Designing a minibinder against a Bdellovibrio DUF4156 protein

The target is a DUF4156 domain-containing protein from Bdellovibrio. Its binding site is made mostly of strands and loops, and the binder is a 68-residue miniprotein.

Target sequence: MKALVSALLISFVSFSASARSIIPVNTFKDASLNVCPKDIVGCAHTINLDGKKTALAVDEDSRAAEQTINTLIGNAQFHKMKQTAPFTVKGYYTVRGVFPNPTVKRTVFVVLEVSDVKLAR

Starting binder: METLRSFTINDQTFSLKRQHDPETGTSFYLIKIRDKNGRILAVTGEMDSREEAEREFEALREKAEAAQ

The two are predicted to dock like this:
Amino acid sequence: MKALVSALLISFVSFSASARSIIPVNTFKDASLNVCPKDIVGCAHTINLDGKKTALAVDEDSRAAEQTINTLIGNAQFHKMKQTAPFTVKGYYTVRGVFPNPTVKRTVFVVLEVSDVKLAR
Amino acid sequence: METLRSFTINDQTFSLKRQHDPETGTSFYLIKIRDKNGRILAVTGEMDSREEAEREFEALREKAEAAQ
């Protein structure tokens, strides 16, 4: 019932001709990271979502997700892997500037939650 | 990310957030909507103007109150 009530409230706000779009939160069960080699200047890690490479950001308030993403990156770098094993990610798409060119806006997936993580040994 | 204002209506919490980008020296704003368990249900688009963000926040509050 809470999910139904939450959906109705969000729909009413969006439906009432708000001047600003509401961006839905998406879940991908088969996401992976493309990981830059350690210390390569100007290389940005990216995320694969349904087979599409997308620029990656992590929500600044989502400390657990940030820690998990950093662990995935470090694990891949330690094992010299270019891509992580798949994991589940929850987040949203936006348009913003990100490293290495923060003044150039592009489509970005902003990570909110990460689960089902498998690390290489 | 800084919370500037918030309210809760029907167990949904609306938070006006500001994030500063140190690379460009600018800020953006968005409104996050959480359920009562703290899980994010939705966000607005990112806004460059605090004045726009505060107008949108007040508009959302009024609509949420009216839907109550």

The site includes the target's loop residues S21 to V25 and D59 to D61, along with its strand residues Y92, T94 and R96. All complexes here are computer models, and every binding outcome is predicted from them rather than measured. Each candidate adds mutations to the running best, initially the starting binder, and is compared with it.

1. What happens when F28W and K32I are made in the binder's third strand? The candidate scores far below the starting binder and is dropped. F28 lay against target R96, and K32 formed salt bridges with target D59 and D61. The mutant cannot be placed reliably on the target. Losing the positive charge is a plausible cause, but the bulkier tryptophan may also matter.

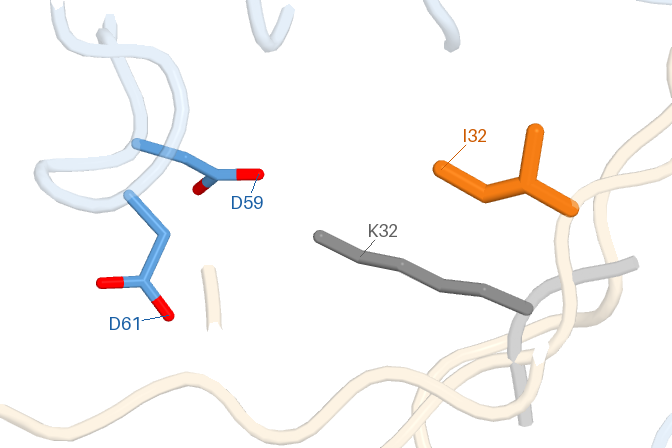
K32I near target D59 and D61, with the old side chain gray, the new one orange and target residues blue. Each close-up shows one of several predicted models, with close polar atoms joined by dashes; only those that persist from model to model count as bonds in the text.

2. How do N10A, in a loop, and L41I, in the fourth strand, fare together? They score far above the starting binder and become the running best. Position 10 stays at the fringe of the interface. L41 only grazed the target, whereas I41 rests against target I10 and forms a backbone hydrogen bond with target V25. Isoleucine favors strand geometry, which may help this pairing, though neither mutation is tested alone.

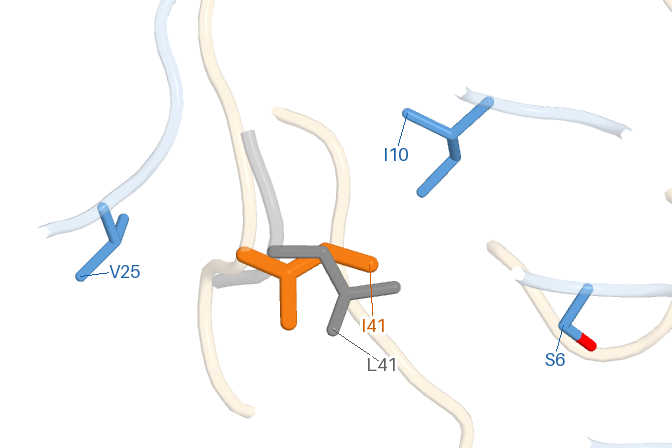
L41I with target S6, I10 and V25.

3. What does G45P do in the loop after the fourth strand? It is predicted to be beneficial and is carried forward. Glycine's backbone hydrogen bond to target S21 gives way to a proline ring nestled against target S21 and I23. The added packing and a stiffer loop may outweigh both that bond and the binder's lost contacts with target R20 and R96.

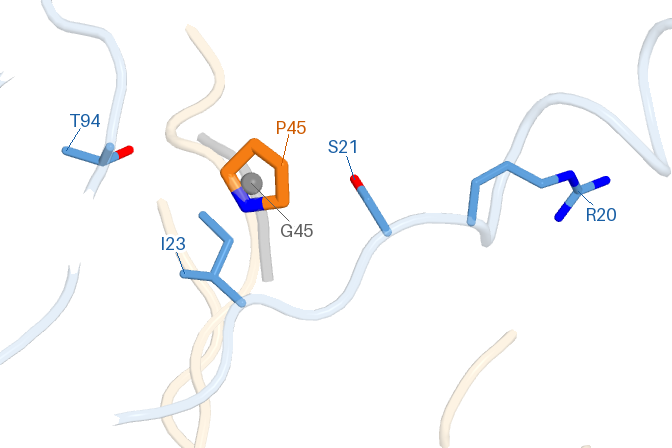
G45P with target R20, S21, I23 and T94.

4. How does E46Y, in the same loop, compare? It scores below the running best and is not kept. E46 formed a salt bridge with target R96. Tyrosine instead hydrogen-bonds to target Y92 and R96 and lies against target T94 and R96, but these contacts apparently do not replace the charge pair.

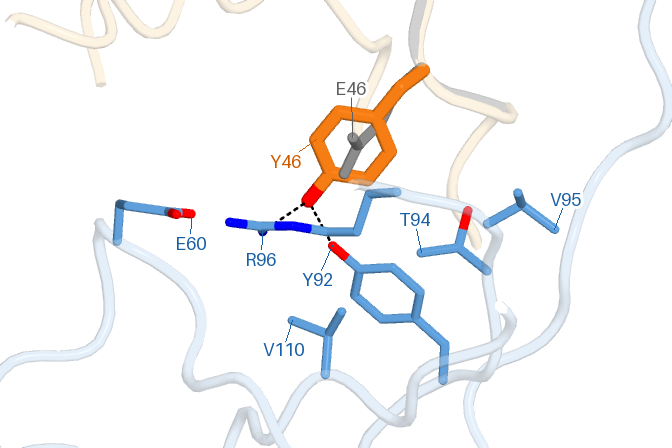
E46Y with target Y92, T94, R96 and their neighbors.

5. What is the effect of K63E in the binder's helix? It is predicted to be neutral, so the running best stands. Lysine only brushed target A19, while glutamate forms a salt bridge with target R20. The pair may gain little because water competes well for surface charges.

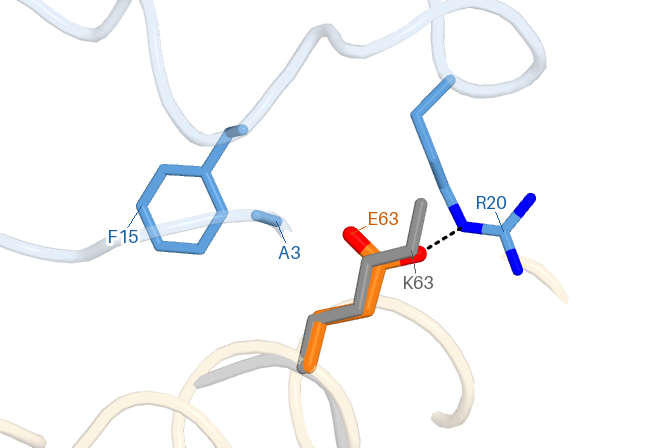
K63E with target A3, F15 and R20.

6. Where does K32R combined with E46L rank? It scores far below the running best and is discarded. Arginine retains the salt bridges to target D59 and D61, but leucine gives up the one to target R96 and makes only faint contact there. As with E46Y, the missing acid is a likely cause, although K32R cannot be cleared.

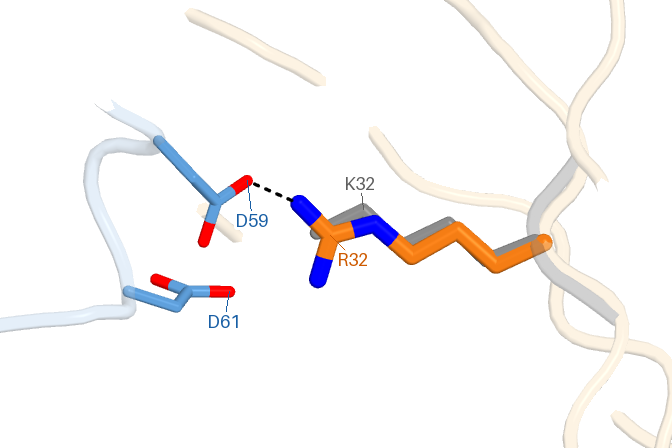
K32R with target D59 and D61.

7. What follows from F28L in the third strand and L60I in the helix? The pair is predicted to be strongly deleterious and is dropped. Position 28 loses its light touch on target R96, position 60 stays marginal near target I22, and binder M1 loses a hydrogen bond to target D61. These small changes do not readily explain the drop; the binder's own packing may suffer.

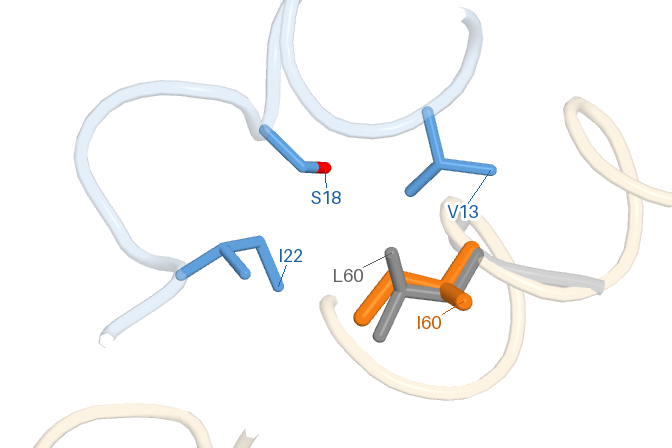
L60I with target V13, S18 and I22.

8. How does V43A in the fourth strand perform? It scores far below the running best, so valine stays. Alanine preserves the backbone hydrogen bond to target I23 and the contact with target Y92, but no longer packs against I23. In this background, the smaller side chain seems to leave a hydrophobic patch underfilled.

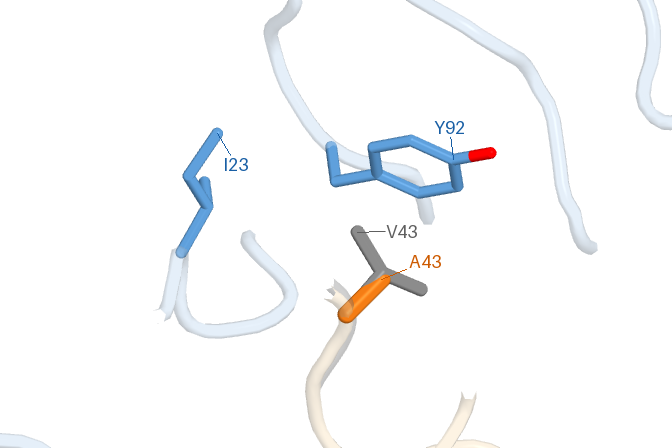
V43A with target I23 and Y92.

9. What does the charge reversal R50E do in the helix? It scores about level with the running best and is not adopted. Neither side chain makes lasting contact with the target, which fits the indifference to charge.

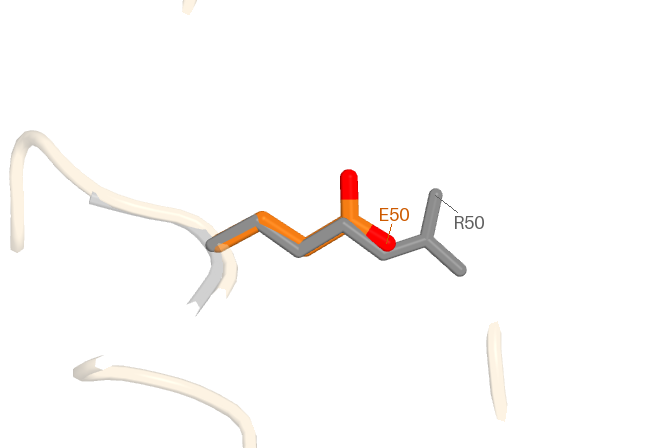
R50E, with no target residue near enough to be drawn.

10. What comes of K17L in the second strand with R39L in a loop? The prediction is strongly deleterious, and both are rejected. Leucine at 39 removes a positive charge that sat near target K90, but leucine at 17 abandons the salt bridge to target D61. The lost bridge may dominate, though the two effects are not separated.

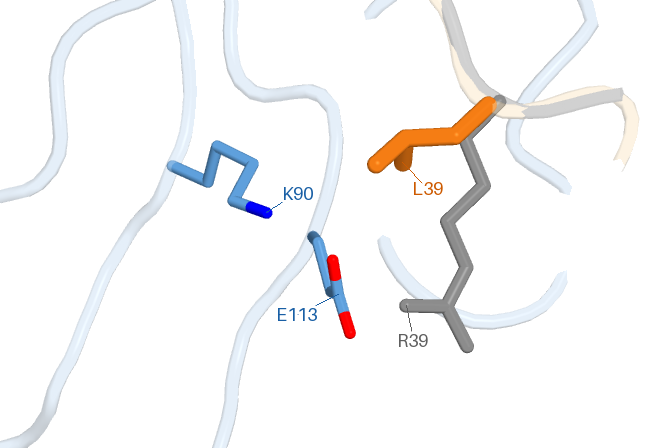
R39L with target K90 and E113.

11. How does V43A fare alongside E46D? The combination is predicted to be neutral, and the running best is unchanged. A43 again loses its packing on target I23, while D46 keeps the salt bridge to target R96 and binder F28 regains contact with that arginine. Since V43A alone scores so poorly, E46D appears to compensate, perhaps because the shorter acid lets the binder settle differently.

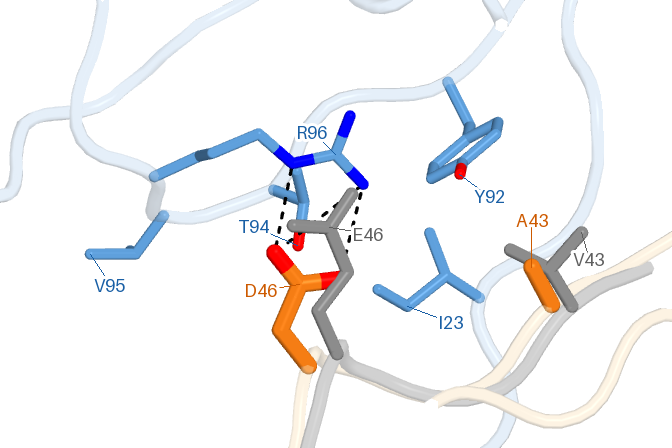
V43A and E46D with target I23, Y92, R96 and their neighbors.

12. What is the result of K17F and Q19D, both in the second strand? This candidate scores far below the running best and is set aside. Phenylalanine cannot sustain the salt bridge to target D61, and aspartate puts a negative charge beside target E60, where glutamine had packed. Both probably suit this acidic loop poorly, despite a new bridge from binder R34 to target D61.

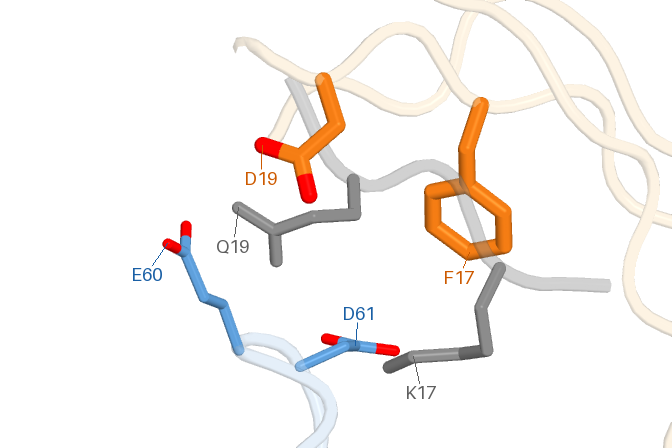
K17F and Q19D with target E60 and D61.

13. How do M1S, at the N-terminus, and K63E compare as a pair? They score above the running best and replace it. M1 packed against target D61 and bonded to it through the backbone. S1 hydrogen-bonds to both target E60 and D61, and binder Q19 and H20 gain hydrogen bonds to the same loop. E63 now lies against target F15. K63E alone is neutral, which points toward the small polar serine, but the two may act together.

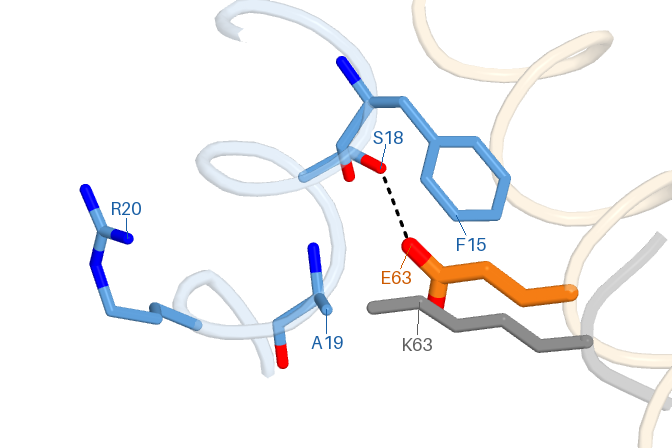
K63E with target F15, S18, A19 and R20.

14. What does A42V do in the fourth strand? It is predicted to be strongly deleterious, so alanine remains. A42 lightly touched target I22 through V25. Valine presses against target I22, while binder D21 loses contact with target R96. The extra bulk may shift the binder out of its close fit.

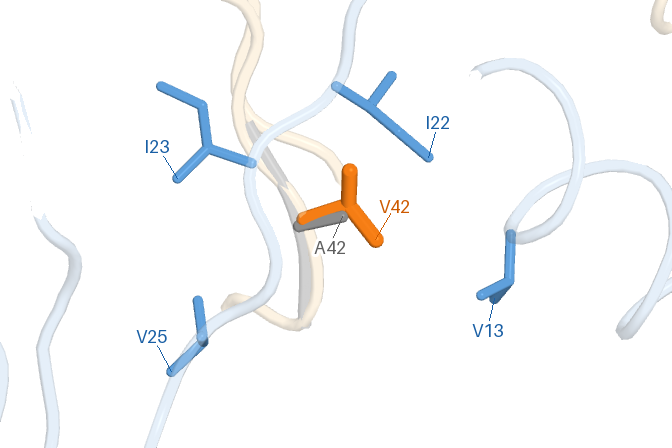
A42V with target V13, I22, I23 and V25.

15. Where does H20Y in the second strand rank? It scores about the same as the running best and is not retained. Both residues make a backbone hydrogen bond to target E60, an interaction that needs no particular ring.

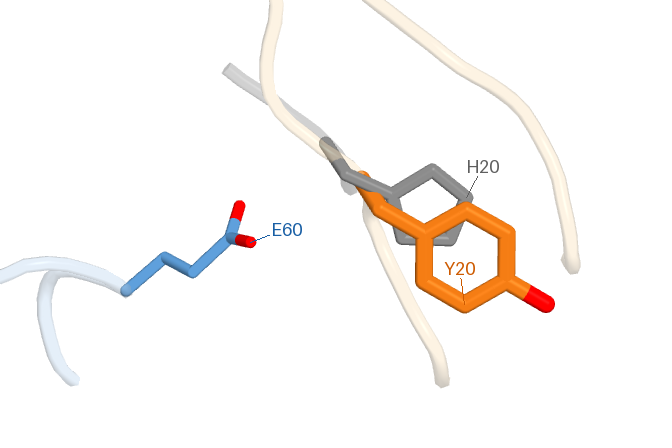
H20Y with target E60.

16. What is the effect of I41Q with E62A in the helix? The pair is predicted to be neutral and is not carried forward. Glutamine preserves the backbone hydrogen bond to target V25, and position 62 has no stable target contact in either form. Position 41 therefore seems to contribute mainly through its backbone.

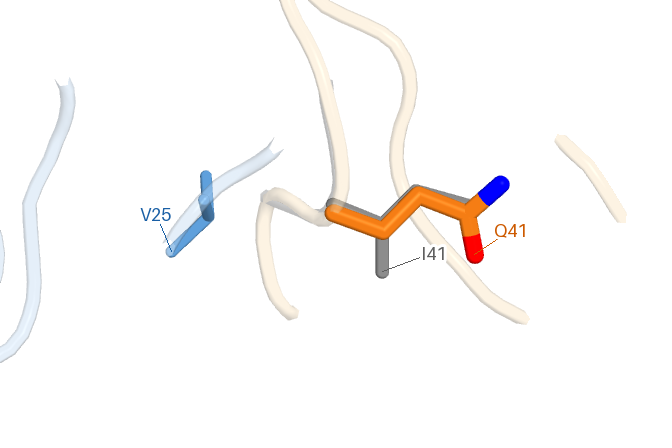
I41Q with target V25.

17. What happens with S1E and K32E together? They score far below the running best and are rejected. S1 hydrogen-bonded to target E60 and D61, and K32 bridged to target D59 and D61. With glutamate at both positions, no dependable binding arrangement emerges. Repulsion from the acidic loop is the likely reason, though neither mutation is isolated.

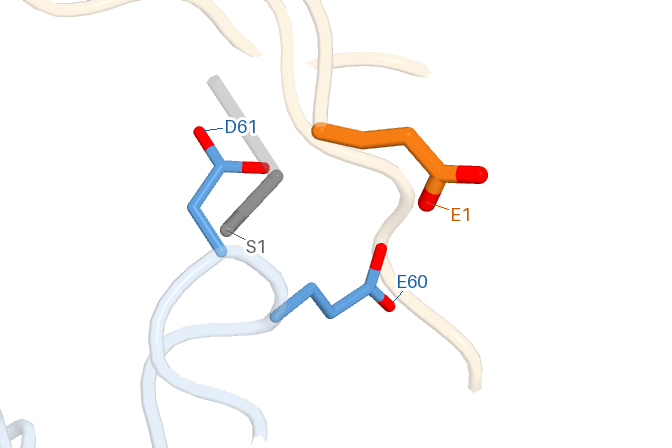
S1E with target E60 and D61.

The overall best is candidate 13, which carries M1S, N10A, L41I, G45P and K63E. It scores far above the starting binder, and its interface is modeled with confidence.

Final binder: SETLRSFTIADQTFSLKRQHDPETGTSFYLIKIRDKNGRIIAVTPEMDSREEAEREFEALREEAEAAQ

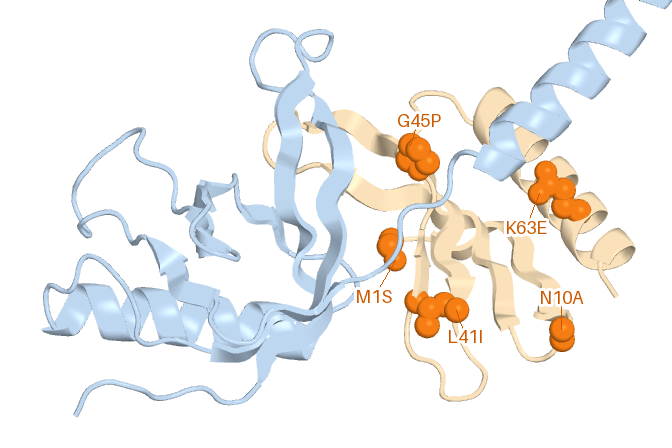
The final complex, with the target pale blue, the binder pale orange and the mutated side chains as orange spheres.

The predictions favor a binder whose fourth strand pairs with target I23 and V25 through the backbones of positions 43 and 41. Position 41 accepts isoleucine or glutamine, position 42 prefers alanine to valine, and proline suits position 45. Valine at 43 covers target I23 and Y92, and shrinking it is tolerated only alongside E46D. Position 46 is best kept acidic, facing target R96.

Opposite the target's acidic D59 to D61 loop, the predictions favor positive side chains at 17 and 32, with neutral polar ones at 1 and 19. Positions 20, 50 and 62 appear permissive. The models argue against placing acids beside that loop, adding bulk at 42, or exchanging the salt bridges at 17, 32 and 46 for hydrophobic side chains.